# Mutating a minibinder against a DUF6471 domain-containing protein

The surface that the binder covers on this target, a DUF6471 domain-containing protein from Oxalobacteraceae, is a largely hydrophobic patch of helices bordered by an extended stretch near the C-terminus.

Target sequence: MNRRSQASEAVDWHKEANRLLRAEMVRRGVTIEQLAQQLGSMGFVESPKSLAVKVSRGKFQLAFFLQCMSAMDVDMLTVQPPRLAVGSGG

The starting binder, 64 residues long: MKKKLTIEIRFKFKDGKPSLIFDVTADDDDEELVRKAEEQLKKVKDEDMSFEEFLKIVYSAFNQ

Predicted starting complex, target first:
């Protein structure tokens, strides 16, 4: 039995945070290890293991996200709201 | 007729501090929709908030 995020449970903001950060990492070809190295060169020391957990949980500060964008040289994002499946069934 | 709102986030790094700027546009030059969205986005004044709070603010701007 496959269970997926229920449409009636509202947006999972931590999962969305993970998706956004992961999408930029994939787009830039940046691994967790490379991100940790780049952040470290900026003075934000964190082990790859600790970084992977933080990204996976999606529980981080806006400042951390901005540091990651700077580390990956991301200068722009177009935002789209997550689809709220309430009423649409999708 | 569905109205479109586009929000772009531009990331800048000034004086060793990262920052962001919102660029909001709407279909048919709908100034009210843009103004309402910009009012919501003003809640993002500094980076000392959770990313969850940030996302809630940004996504609420689409639901004006």
């Amino acid at each position: 039995m496959n269970r997926r995020s229920q449409a009636s449970e509202a947006v999972d903001w931590h999962k969305e945070a993970n998706r956004l950060l992961r999408a930029e990492m994939v787009r830039r070809g940046v691994t967790i290890e490379q991100l940790a190295q780049q952040l470290g060169s900026m003075g934000f020391v964190e082990s790859p293991k600790s970084l992977a957990v933080k990204v996976s949980r999606g529980k981080f500060q806006l400042a951390f996200f901005l540091q990651c964008m700077s580390a990956m040289d991301v200068d722009m994002l177009t935002v789209q709201p997550p689809r709220l499946a309430v009423g649409s069934g999708g | 007729m569905k109205k479109k709102l586009t929000i772009e986030i531009r990331f800048k790094f000034k004086d060793g501090k990262p920052s962001l700027i919102f660029d909001v546009t709407a279909d048919d030059d709908d100034e009210e929709l843009v103004r309402k969205a910009e009012e919501q986005l003003k809640k993002v004044k500094d980076e000392d908030m959770s990313f969850e709070e940030f996302l809630k603010i940004v996504y609420s701007a689409f639901n004006q």

The binder's first strand runs along the target's Asp75 to Val79, its second helix lies against the target's Trp13 to Leu20, and the loop before that helix meets the target's Gln61 to Ala63. Every complex here is a computed model, and every outcome is a prediction rather than a measurement. Each variant mutates the best design so far, initially the starting binder, and is compared with it.

## Ile7Thr, Glu8Leu, Asp48Glu and Phe62Arg

Together these mutations are expected to reduce affinity. The binder's Arg62 reaches the target's Gln80 and Pro81 but gives up the hydrophobic contact with Val79. The other mutated positions keep their partners, while the binder's Glu47 loses its backbone hydrogen bond to the target's Ala63. Either loss could contribute, and no single mutation can be blamed.

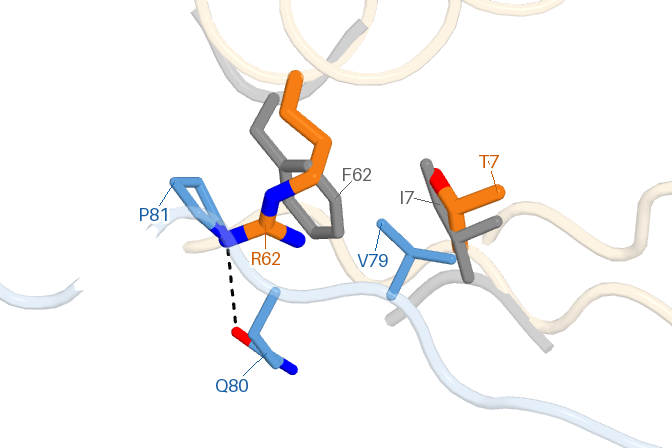
Phe62Arg and Ile7Thr beside the target's Val79, Gln80 and Pro81, with old side chains gray, new ones orange and target residues blue. Throughout, dashed lines are the polar contacts of just the one model drawn; a bond that most other predictions lack is treated as absent in the text.

## Lys56Arg

Predicted affinity is about the same. Both side chains lie against the target's Trp13, and since each is long and positively charged, they probably suit its ring equally well. The binder keeps lysine.

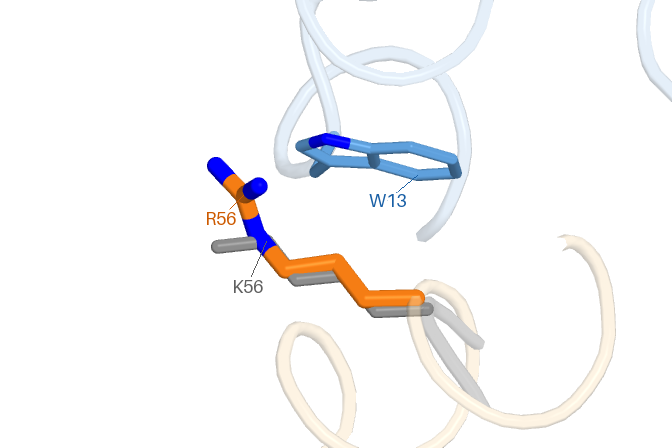
Lys56Arg beside the target's Trp13.

## Ser19Arg

By the model, this variant is about as likely to bind as the starting design. Neither residue at this second-strand position touches the target consistently, so the added charge apparently finds no partner. Serine stays.

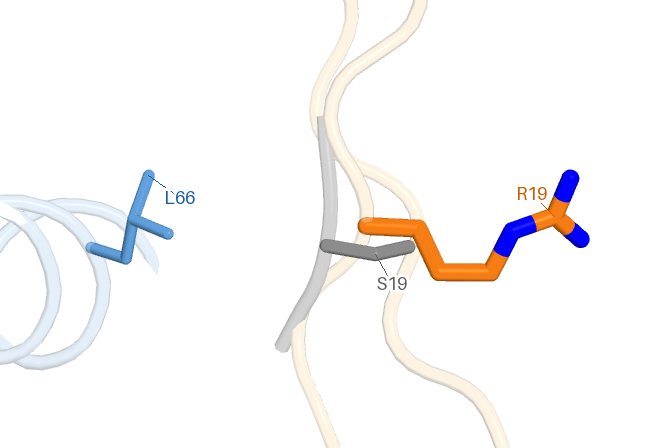
Ser19Arg, shown with the target's Leu66.

## Phe51Ala

This mutation is expected to leave affinity essentially unchanged. In the binder's second helix, Phe51 nestles among the target's Ala17, Leu20, Phe60, Leu62 and Phe65. Alanine retains only the contact and backbone hydrogen bond with Phe60. The contacts do not explain why losing so much hydrophobic surface costs so little. Phenylalanine is retained.

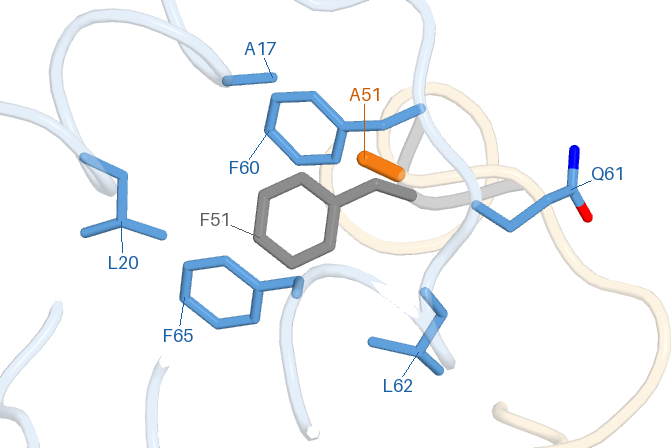
Phe51Ala among the target's Ala17, Leu20, Phe60, Gln61, Leu62 and Phe65.

## Arg10Lys

Predicted affinity hardly changes. The binder's first-strand Arg10 rests against the target's Met76, whereas lysine only grazes Met76 and Asp75. That side-chain contact seems to add little, and the mutation is not adopted.

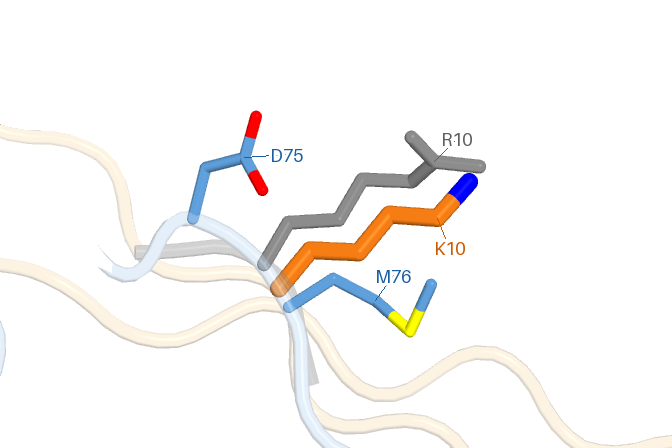
Arg10Lys near the target's Asp75 and Met76.

## Phe11Pro

Predicted affinity is higher, and this variant becomes the best design so far. The binder's first-strand Phe11 touches the target's Phe65, Leu66, Met69 and Val74 to Leu77. Proline keeps only Leu66, Met69 and Leu77, and the backbone hydrogen bond to Asp75 disappears.

The gains lie nearby: the binder's Ile9 now presses against the target's Leu77, and the binder's Phe13 reaches the target's Met42 and Phe44. A compact, rigid residue may let its neighbors settle closer.

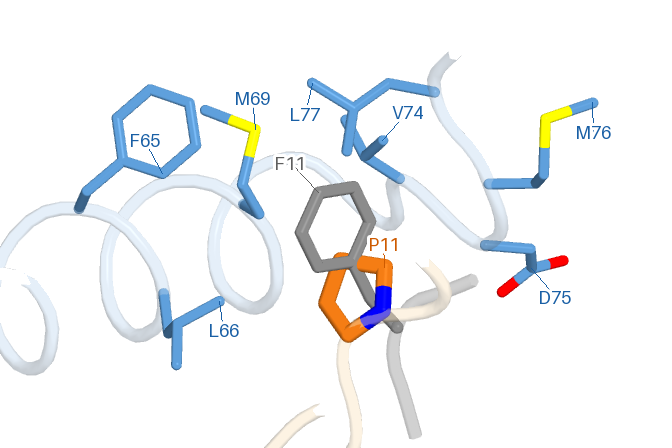
Phe11Pro among the target's Phe65, Leu66, Met69 and Val74 to Leu77.

## Met1Ser, Ile9Leu, Leu20Phe and Phe54Met

This combination is expected to enhance affinity, and it is carried forward with Pro11 as the best design so far. The binder's Leu9 keeps isoleucine's hold on the target's Leu77 and Val79 and extends to Phe65. The binder's Phe20 still covers the target's Leu62 and Leu66, its Met54 still meets Leu62, and its Ser1 stays clear of the interface.

Elsewhere, the binder's Tyr59 gains a hydrogen bond to the backbone of the target's Gln80. A closer hydrophobic fit is a plausible cause, but the credit belongs to the set.

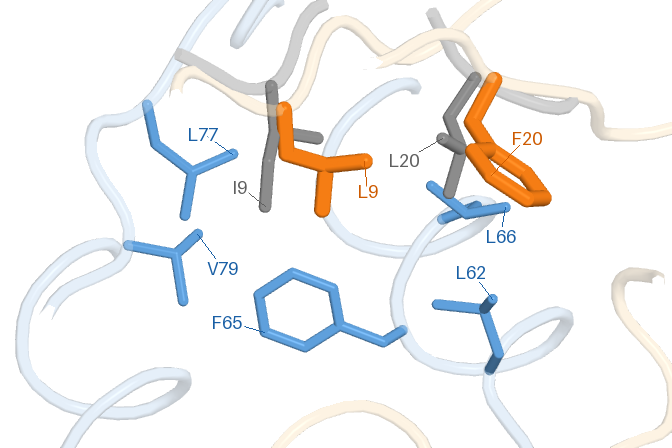
Ile9Leu and Leu20Phe with the target's Leu62, Phe65, Leu66, Leu77 and Val79.

## Phe13Glu, Phe51Leu, Glu52Ile and Tyr59Phe

The model makes this variant far less likely to bind. The binder's Glu13 abandons the target's Met42, Phe44 and Ser70, and its Leu51 misses the target's Leu20 and Leu62. Its Ile52 cannot hydrogen bond to the target's His14, and its Phe59, lacking a hydroxyl, loses the bonds to the target's Glu16 and Gln80. The binder also moves on the surface. With polar and hydrophobic contacts lost together, the causes cannot be separated.

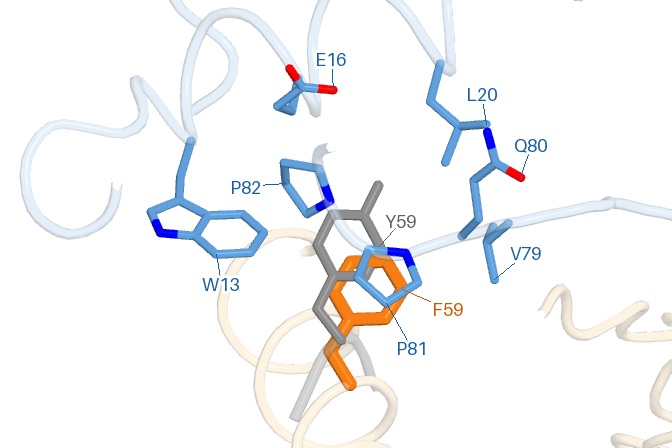
Tyr59Phe with the target's Trp13, Glu16, Leu20 and Val79 to Pro82.

## Val58Leu

Predicted affinity is lower. Both residues touch the target's Val79 from the binder's second helix, but the neighboring Tyr59 loses its contact with Val79 and its hydrogen bond to the target's Glu16. The longer side chain may nudge the tyrosine out of place, so valine stays.

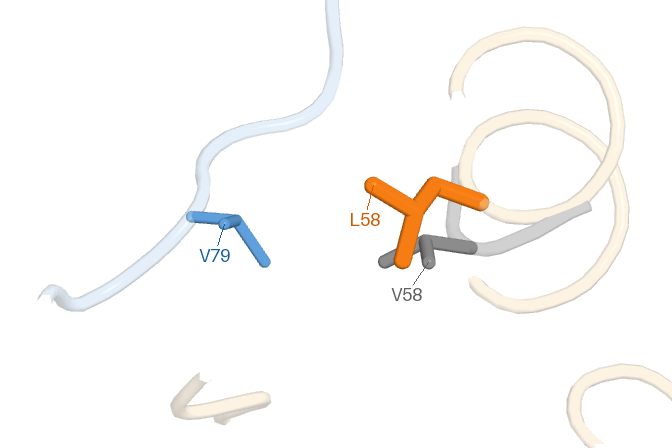
Val58Leu against the target's Val79.

## Ile7Trp, Pro11Tyr, Ser19Phe and Phe62Trp

These mutations are expected to reduce affinity sharply. The binder's Tyr11 leaves the target's Leu66, Met69 and Leu77 for Ser70 and Val74. Its Trp7 adds contact with the target's Val79, its Trp62 loses the target's Gln80, and its Phe19 finds no lasting partner. The binder's Leu9 and Phe13 also lose contacts gained earlier. This fits a preference for a compact residue at position 11, although that mutation is not isolated.

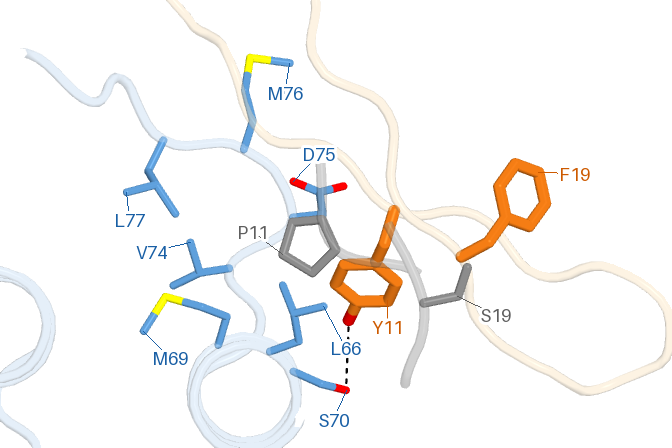
Pro11Tyr and Ser19Phe with the target's Leu66, Met69, Ser70 and Val74 to Leu77.

## Tyr59Gln

This variant is less likely to bind, by the model. The binder's Tyr59 spans the target's Trp13, Glu16 and Val79 to Pro82, hydrogen bonding to Glu16 and the Gln80 backbone. Glutamine touches only Trp13. Although polar, it apparently lacks the reach and broad face needed to bridge the target's helix and tail.

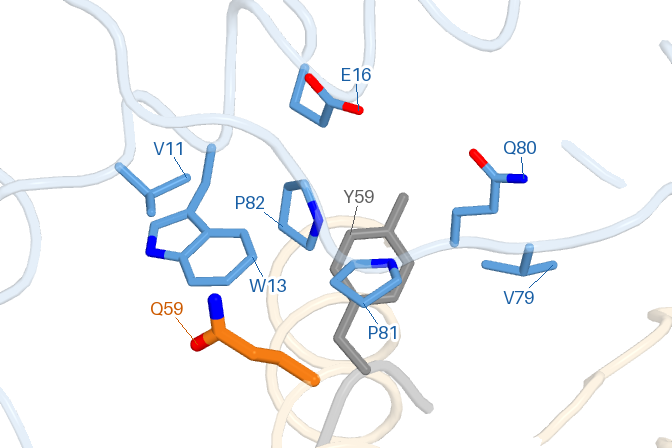
Tyr59Gln with the target's Val11, Trp13, Glu16 and Val79 to Pro82.

## Leu9Trp

Predicted affinity is much lower. Tryptophan leaves the target's Phe65 and Val79 for Leu66, Met69, Asp75 and Met76, and its backbone hydrogen bond moves from Leu77 to Asp75. The binder's Leu5 replaces Ile7 as the backbone partner of the target's Val79. The strand has thus slipped by two residues, probably because the large ring does not fit leucine's site.

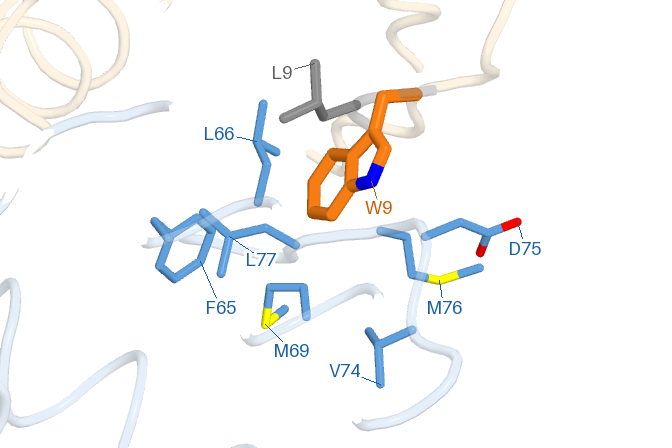
Leu9Trp, with the old binder laid onto the new pose, beside the target's Phe65, Leu66, Met69 and Val74 to Leu77.

## Phe13Met

No appreciable change in affinity is expected. Methionine, in the binder's first strand, keeps the target's Ser70 but loses Met42 and Phe44. Those ring contacts therefore seem dispensable, and they are unlikely to explain the earlier gain from Phe11Pro alone. The best design so far keeps phenylalanine.

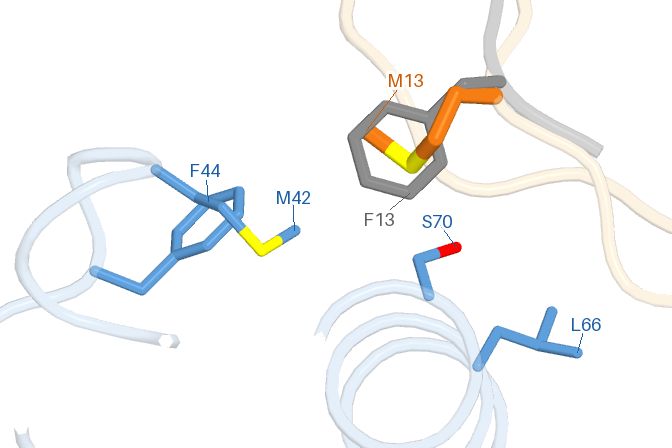
Phe13Met with the target's Met42, Phe44, Leu66 and Ser70.

## Phe51Met

The model rates binding as about equally likely. Flexible, hydrophobic methionine preserves the backbone hydrogen bond to the target's Phe60 and all of phenylalanine's partners except Leu20. As with alanine, the ring appears optional, though the mutation is not adopted.

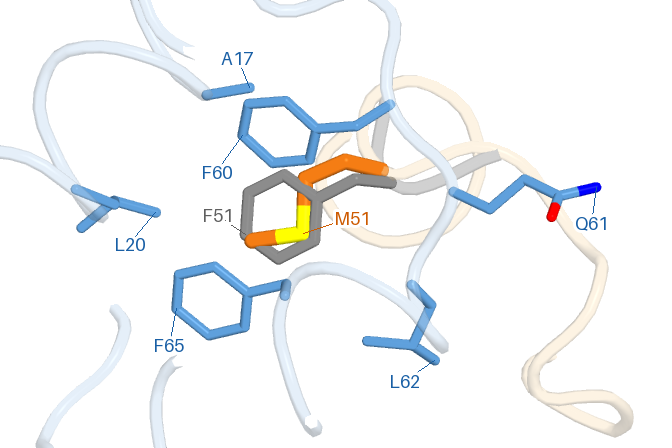
Phe51Met among the target's Ala17, Leu20, Phe60, Gln61, Leu62 and Phe65.

## Phe51Ile

Here predicted affinity is lower. Isoleucine misses the target's Leu20 and Leu62, but so does alanine, at no evident cost in the starting design. Shape may matter more: isoleucine branches next to the backbone and could disturb how the helix sits. Consistent with that, the binder's Leu55 loses the target's Leu20, and its Tyr59 loses the target's Val79.

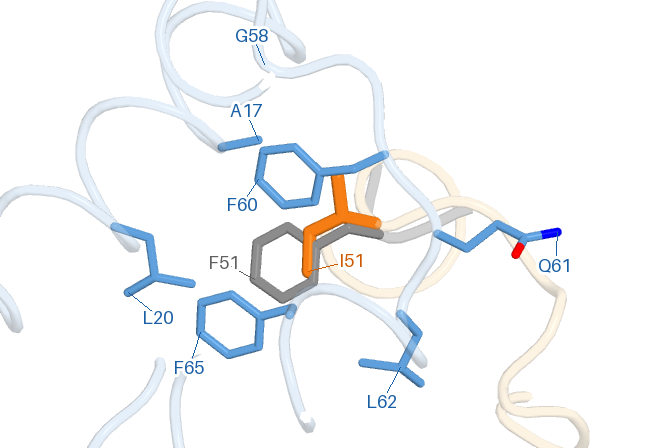
Phe51Ile with the target's Ala17, Leu20, Gly58, Phe60, Gln61, Leu62 and Phe65.

## Leu9His, Arg10Gln, Glu52Asp and Tyr59Lys

A large reduction in affinity is expected from this set. The binder's His9 pairs with the target's Asp75, repeating the strand slip seen with tryptophan, and its Gln10 loses the target's Met76. Its Asp52 keeps the hydrogen bond to the target's His14. Its Lys59 forms a salt bridge with the target's Glu16 but also approaches the target's like-charged Arg19. The slip and the repulsion may both contribute.

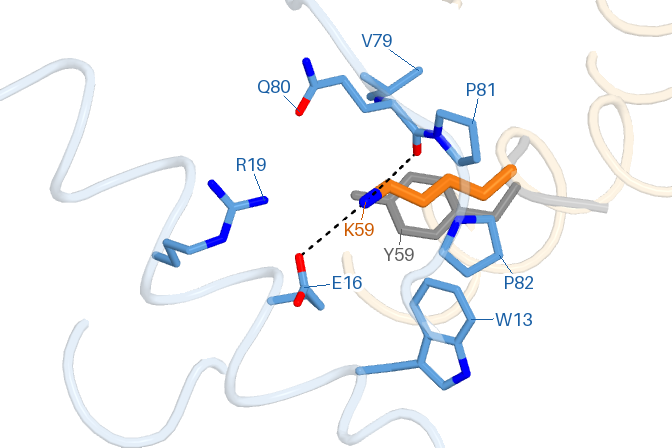
Tyr59Lys with the target's Trp13, Glu16, Arg19 and Val79 to Pro82.

## Phe13Leu, Phe20Trp, Asp48Thr and Phe51Val

By the model, this variant is much less likely to bind. The binder's Leu13 has no persistent target contact, its Trp20 loses the target's Leu62, and its Thr48 drops a hydrogen bond to the target's Gln61. Its Val51 misses the target's Leu20 and branches as isoleucine does. Several modest disruptions may be adding up.

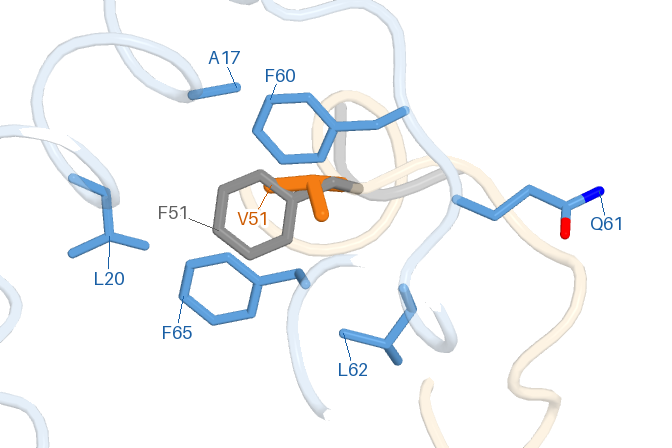
Phe51Val among the target's Ala17, Leu20, Phe60, Gln61, Leu62 and Phe65.

## The final design

The best design overall carries Met1Ser, Ile9Leu, Phe11Pro, Leu20Phe and Phe54Met. Its predicted affinity is far higher than that of the starting binder, and the model is confident in its interface.

Final sequence: SKKKLTIELRPKFKDGKPSFIFDVTADDDDEELVRKAEEQLKKVKDEDMSFEEMLKIVYSAFNQ

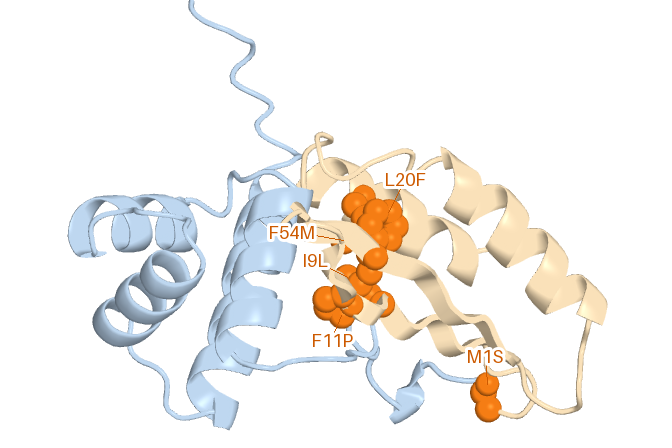
The whole final complex, with the target pale blue, the binder pale orange and side chains that differ from the start as orange spheres.

## What this target wants from a binder

The predictions favor a strand whose backbone pairs binder positions 7 and 9 with the target's Val79 and Leu77. Position 9 suits a medium aliphatic side chain such as leucine, while tryptophan and histidine both accompany a slipped strand. At position 11, compact proline is preferred over an aromatic ring.

On the binder's helix, the predictions favor Tyr59, whose ring and hydroxyl link the target's Trp13 and Glu16 to its tail, with a small Val58 beside it. Position 51 accepts phenylalanine, methionine or even alanine, but isoleucine is disfavored, and valine and leucine appear only in combinations that fare poorly. Hydrophobic residues at binder positions 20 and 54 cover the target's Leu62, though neither is varied alone.

Conservative changes at binder positions 10, 13 and 56 make little predicted difference, as does arginine at 19. The main things to avoid are extra bulk at binder positions 9, 11 and 58 and the loss of the tyrosine at 59.